Side-chain requirements of a minibinder for a Ptychodera flava fatty acid-binding protein

The site on fatty acid-binding protein 1, liver-like, from Ptychodera flava mixes nonpolar side chains with lysines and carboxylates. A binder must cover the former without stripping water from charges it cannot pair. All structures and binding effects described here come from computation, not experiment.

Target sequence: MSYEGKWKFEKSENLEKFLVAIGIAADKAKGADAVESVVENCKMGDTFCIKTTAGSKVKEQKFKMGEPFELELPMIGVKDTVVASVSANTLTIKSTTDLAVTETREVKGDTMVVTVSKPGVDVVAKRYLKRV

Starting 87-residue minibinder: QLKEKEKMLKRYEKVFQDFADALDIADAKKNGEKVSEKYKGKTKKEIEKEANALFEQMAAPFGLHDAPLLIHSINKLKKEIERLKNQ

Co-folded model of the target and the binder:
């Protein structure tokens, strides 16, 4: 799995529709495709690391497959507990709480596709990133 | 208890508003002259400056998991406040 490297946001699919479906106003959600970021993926033995940079801000998450870890909104301290797994070229991070969000990260050559889905939401949000 | 939770809701809604404003500014930056009403009369450079400042104020990059988590947390807190008001 060629997981490691730097990945730059290229485009989204269904992100606006997904945001509307979870309760963001349509006039606000239309800007979601303009949000840019850089993702750096690392693997250190059995520890995975995902580092997301937007402007000067950095979010870093380290985890191991099968071991629960926390995803946090640091501004307000709200957390979700998730578990990661790998099958083929796909990393899955799945919520264990009643939030029930599933995130996938799939590498296909020089493209990484990130998806988010939630039960009861008819669309799957996708972000496409290119290796840089 | 009720007052503490109402203060907490205001903080969550502020973060949501900041997220919504960041999306709005990103849209205005992309489309230029077709901006939301609150950016009328501003140049592209002024809009870009505001967008950069807002993203710099955010504590961490807002990812695809974060929006559902924030909305879910707000909804749960609203339900809890309603329950307390009805006791």
């Amino acid at each position: 799995m060629s997981y490691e490297g730097k990945w730059k946001f290229e485009k989204s699919e269904n992100l606006e529709k997904f945001l509307v479906a979870i309760g963001i106003a349509a006039d606000k959600a239309k800007g979601a495709d303009a949000v840019e970021s850089v993702v750096e993926n690392c693997k250190m033995g059995d520890t995975f690391c995902i580092k997301t940079t937007a402007g000067s801000k950095v979010k870093e998450q380290k985890f191991k497959m099968g071991e629960p870890f926390e995803l946090e909104l640091p501004m307000i301290g709200v957390k979700d507990t998730v578990v990661a797994s790998v099958s083929a070229n796909t990393l899955t991070i799945k919520s264990t709480t009643d939030l029930a969000v599933t995130e996938t990260r799939e590498v296909k050559g020089d493209t990484m596709v990130v998806t988010v889905s939630k039960p009861g939401v008819d669309v799957v949000a996708k972000r496409y990133l290119k290796r840089v | 208890q009720l007052k503490e939770k109402e203060k907490m809701l205001k903080r969550y809604e502020k973060v949501f508003q900041d997220f919504a404003d960041a999306l709005d500014i990103a849209d205005a930056k992309k489309n230029g002259e077709k901006v939301s009403e609150k950016y009328k009369g501003k140049t592209k450079k002024e809009i870009e400056k505001e967008a950069n400042a807002l993203f710099e104020q955010m504590a961490a990059p807002f990812g695809l998991h974060d929006a559902p988590l924030l909305i879910h947390s707000i909804n749960k807190l609203k339900k809890e406040i309603e329950r307390l008001k009805n006791q």

Mutations always refer to the binder. Each variant is built on, and compared with, the template, meaning the best design so far.

1. D21A, D27A and D66S are predicted to diminish binding sharply. In the template, binder D21 has no steady partner, D27 lies against target K30 and G31, and D66 forms a salt bridge with target K59. Losing that charge pair may matter, but the variant has no reliable pose to confirm it.

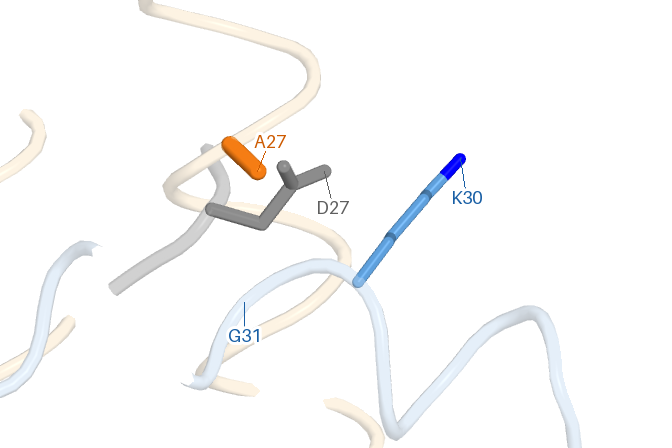
D27A near target K30 and G31, overlaid on the template's pose, with the old side chain gray, the new one orange and target residues blue. Here and below, any dashes link polar atoms that lie close in one sampled model; the text counts only contacts that most of the models share.

2. For K30F with K38D, the predicted effect is strongly negative. Binder K30 in helix 1 rests on target A34, while K38 in helix 2 makes no lasting contact. No dependable complex emerges, and these sparse contacts do not explain the loss.

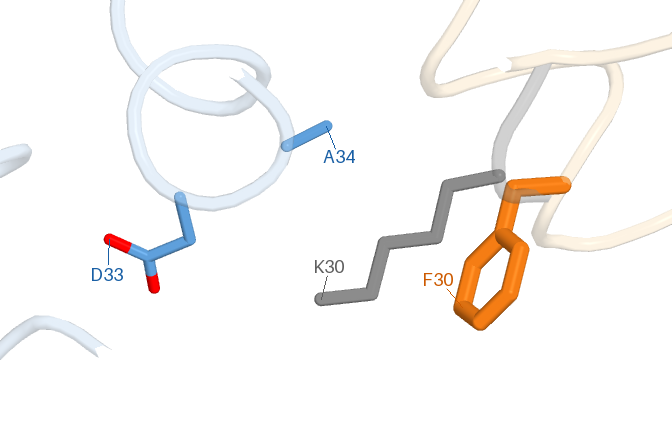
K30F near target D33 and A34, overlaid on the template's pose.

3. Y12E, L64M and H65R leave predicted binding about unchanged. In helix 4, binder R65 replaces histidine's hydrogen bond to target D80 with salt bridges to D80 and E103, and M64 reaches further along the target strands around V116. Binder E12, however, keeps target V78 but loses I76. Gains and losses may cancel, and the template stays.

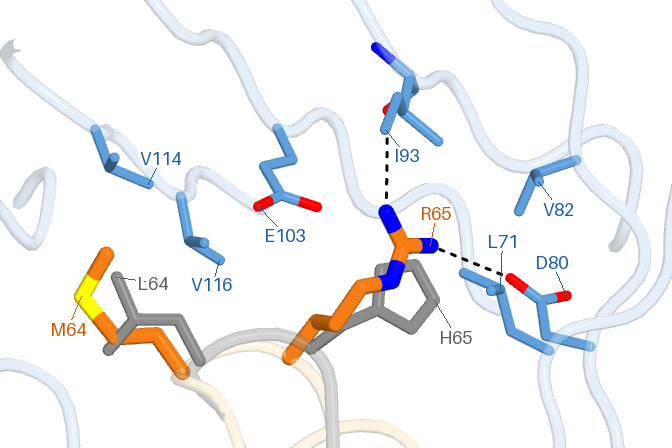
H65R and L64M among target L71, D80, V82, I93, E103, V114 and V116.

4. The combination D18F, H65W and D66K is computed to be highly unfavorable, with no credible pose. Binder D18 has no regular partner, but H65 hydrogen-bonds to target D80 and D66 pairs with target K59. Tryptophan may crowd the first site, and lysine may be repelled at the second.

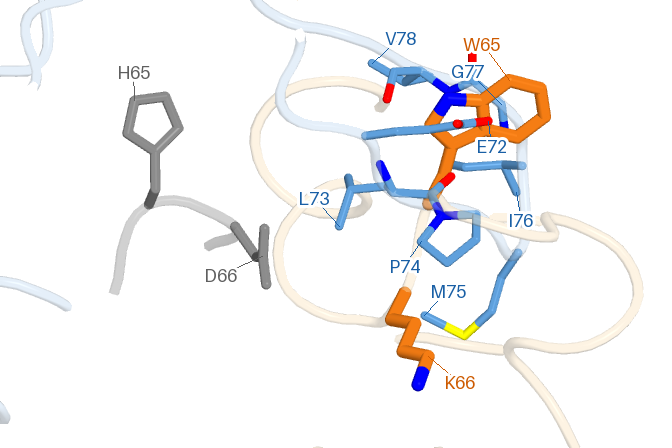
H65W and D66K near target residues E72 through V78, overlaid on the template's pose.

5. F19N with K38A is predicted to diminish binding greatly and leaves the binder's placement uncertain. Binder F19 in helix 1 covers target I24, whereas K38 has no stable contact. A small amide is probably a poor substitute for a ring on this nonpolar surface.

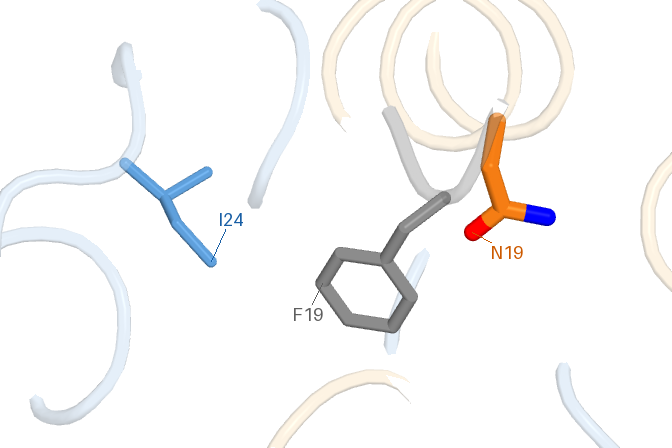
F19N beside target I24, overlaid on the template's pose.

6. P61M, L64K and I71L have a large negative predicted effect. The binder's loop residue P61 sits against the target strands around T52 and K59, L64 meets target L15, V116 and R127, and I71 touches target I24. Lost loop rigidity or a lysine near an arginine could be responsible, though no trustworthy pose is available.

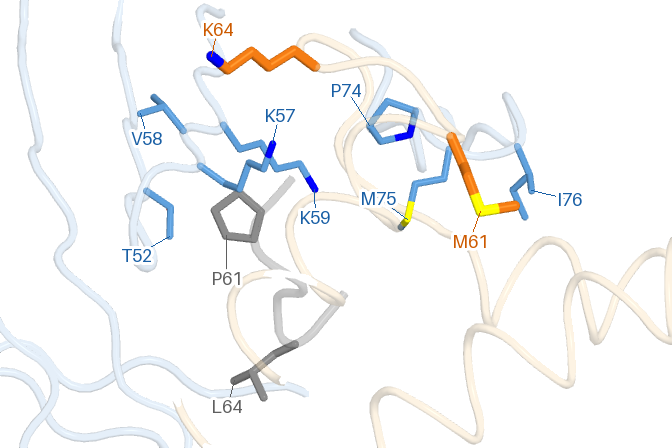
P61M and L64K with target T52, K57, V58, K59, P74, M75 and I76, overlaid on the template's pose.

7. A26G, E56D and D66I are computed to be very unfavorable, and the complex is poorly defined. In the template, binder A26 touches target A34, and E56 in helix 3 hydrogen-bonds to target S56 and K57. Glycine may loosen helix 1, aspartate may fall short, and isoleucine cannot keep the salt bridge to target K59.

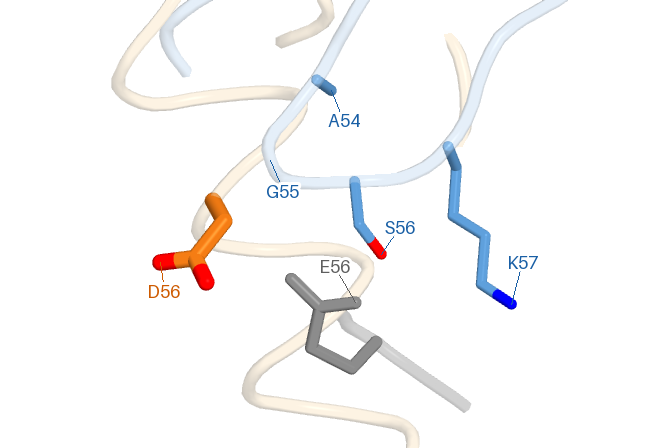
E56D beside target A54, G55, S56 and K57, overlaid on the template's pose.

8. R11Y, A20Y and L70I are predicted to diminish binding. Binder Y11 gains a hydrogen bond to the backbone of target M75, and Y20 keeps alanine's contact with target K28. Binder I70 shifts from target L73 to I76, while P61 loses target K57 and V58. The displaced packing appears to outweigh the new bond.

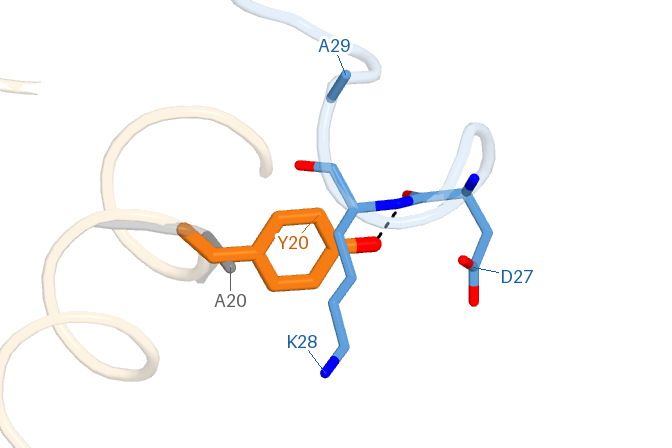
A20Y beside target D27, K28 and A29.

9. For F16K with D21N, the predicted effect is positive. Binder K16 lies on target I24 as the phenylalanine did, presumably through its methylene groups. The previously unengaged position 21 now grazes target K28, and binder D24 settles against that lysine. Neither mutation can be credited alone, and both enter the template.

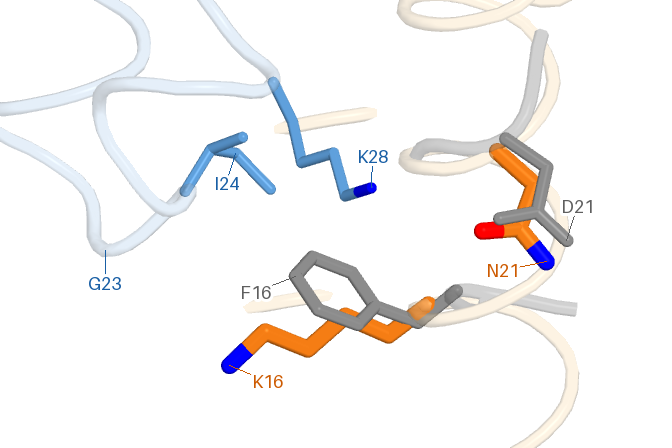
F16K and D21N with target G23, I24 and K28.

10. Y12W with Q57M is predicted to boost binding. Binder W12 keeps tyrosine's partners, target I76 and V78, and its larger ring may cover them better. Binder M57 brushes target L73 as well as M75, while nearby L54 and F55 gain target V35 and A54, respectively. Broader nonpolar contact is a plausible cause, and both mutations are carried forward.

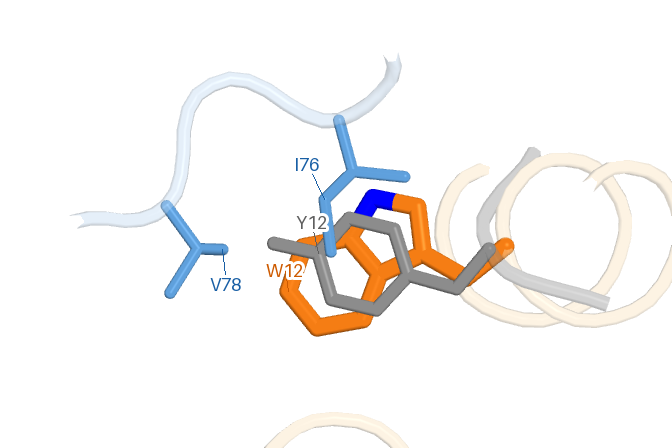
Y12W against target I76 and V78.

11. W12Y, K16S and H65K are computed to be strongly unfavorable, giving no reliable pose. In this template, binder W12 covers target I76 and V78, K16 touches target I24 and hydrogen-bonds to the G23 backbone, and H65 bonds to target D80. Earlier templates accommodate tyrosine, so suspicion falls on serine's short reach or the lost histidine ring.

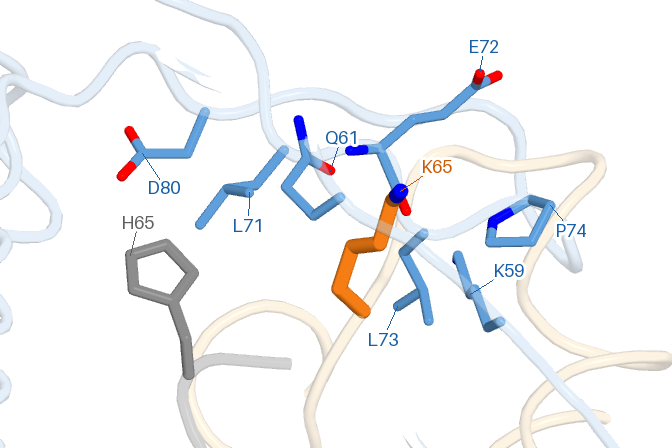
H65K with target K59, Q61, L71, E72, L73, P74 and D80, overlaid on the template's pose.

12. The predicted effect of F19W with I71T is markedly negative. Binder F19 contacts target L19 and I24, and I71 contacts target I22. Tryptophan may fit this nonpolar patch poorly and threonine offers it less carbon, but the modelled complex is too uncertain to tell.

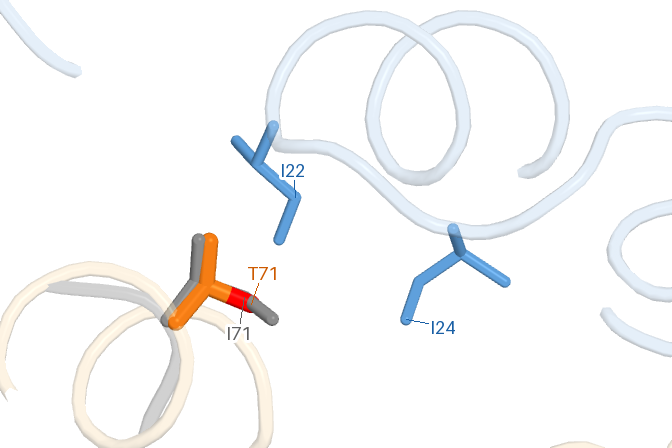
I71T near target I22 and I24, overlaid on the template's pose.

13. K16Q, L23D and D24Q are predicted to diminish binding substantially. Binder Q16 retains the bond to the target G23 backbone but leaves I24. Binder D23 gives up leucine's contacts with target L19, K28 and G31, and Q24 loses the salt bridge to target K28. Helix 1 seemingly forfeits both packing and charge pairing.

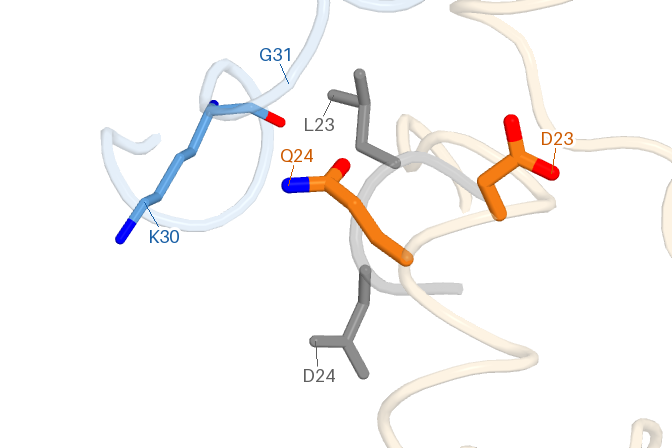
L23D and D24Q near target K30 and G31, with the template laid onto the variant's pose.

14. M58Q with L69I is computed to be highly unfavorable. Binder M58 in helix 3 lies among target L15, A32 and V35 and makes a backbone hydrogen bond with target R127, whereas glutamine holds no steady contact. Binder I69 keeps leucine's partners and adds target L73 and K79, so the lost methionine is the likelier cause.

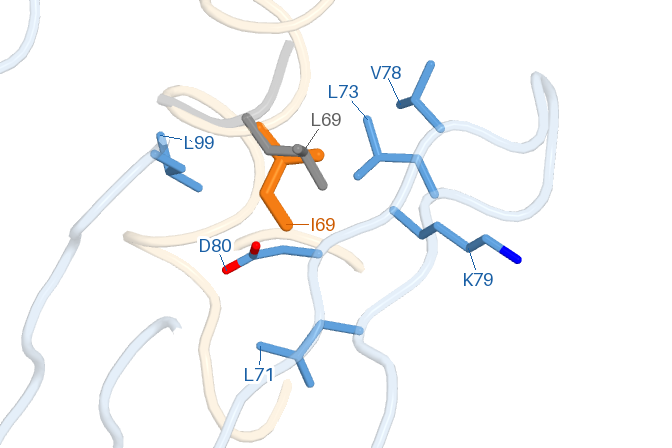
L69I among target L71, L73, V78, K79, D80 and L99.

15. D18Y, Y39R and P68A are predicted to boost binding. Binder Y18 newly skims target M75, and position 39 remains without a steady partner. Binder A68 only brushes target I22, L99 and V101, where proline pressed on F18, I22 and V101. The contacts do not explain the gain, although alanine may steady helix 4. All three mutations join the template.

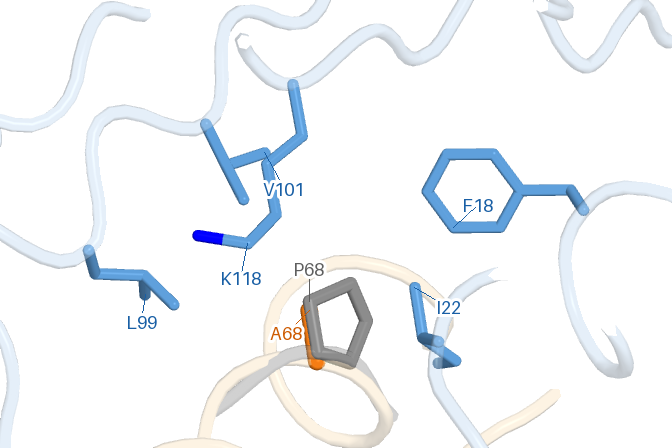
P68A with target F18, I22, L99, V101 and K118.

16. F19W with M58Q has a strongly negative predicted effect. Binder W19 keeps target L19 and I24, but Q58 abandons target L19, A32, V35 and R127 and merely grazes P74. This echoes variant 14 and suggests a need for nonpolar bulk at position 58, though tryptophan may share the blame.

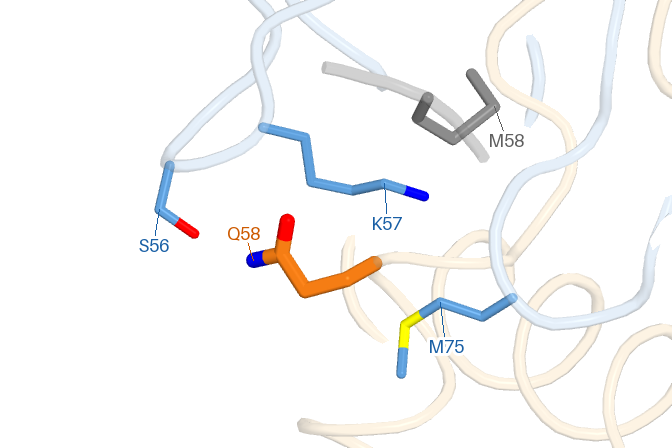
M58Q near target S56, K57 and M75, with the template laid onto the variant's pose.

17. F19E and P61S are predicted to diminish binding severely. Binder E19 loses target L19 and I24, and S61 loses proline's contacts with target I50, T52, K59 and Q61. Polar groups apparently replace neither ring, and the template stands.

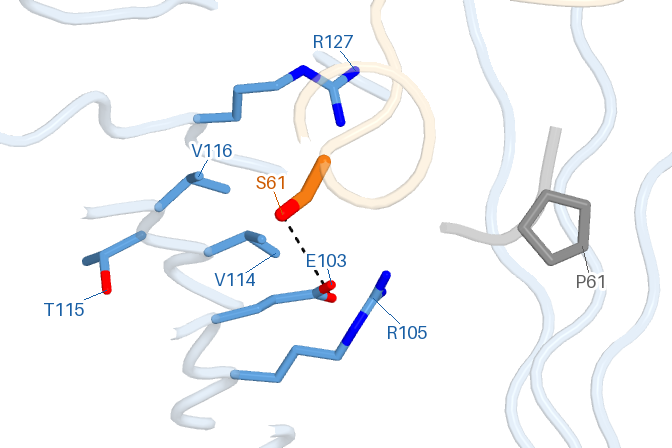
P61S with target E103, R105, V114, T115, V116 and R127, with the template laid onto the variant's pose.

The best design is variant 15, which carries Y12W, F16K, D18Y, D21N, Y39R, Q57M and P68A. Its modelled interface is confident, and its predicted binding is far better than that of the starting design.

Final sequence: QLKEKEKMLKRWEKVKQYFANALDIADAKKNGEKVSEKRKGKTKKEIEKEANALFEMMAAPFGLHDAALLIHSINKLKKEIERLKNQ

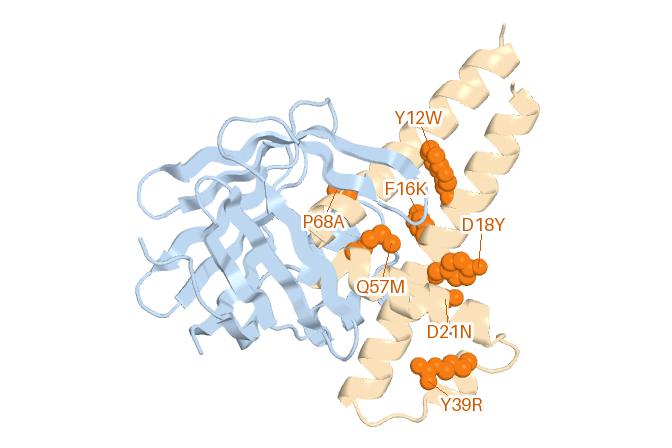
The final complex, with the target pale blue, the binder pale orange and side chains that differ from the start shown as orange spheres.

Since every variant combines mutations, preferences at single positions remain inferences. The predictions favor nonpolar side chains at the heart of the interface: binder F19 and L23 around target L19, M58 against target A32 and V35, and P61 and F62 on the strands near target I50. They also favor a large aromatic residue at binder position 12 over target I76 and V78, a long side chain at 16 that reaches target I24, and aliphatic residues at 64, 69, 70 and 71. Alanine suffices at binder position 68.

Polar groups are favored where they find partners, as binder D24 does with target K28, E56 with target K59, H65 with target D80, and H72 and K76 with target D98. Arginine appears tolerable at binder position 65, whereas variants with lysine or tryptophan there fare badly. The predictions argue against polar replacements at binder positions 19, 23, 58 and 61, enlarging F19 to tryptophan, and removing the carboxylates of binder D24 or D66.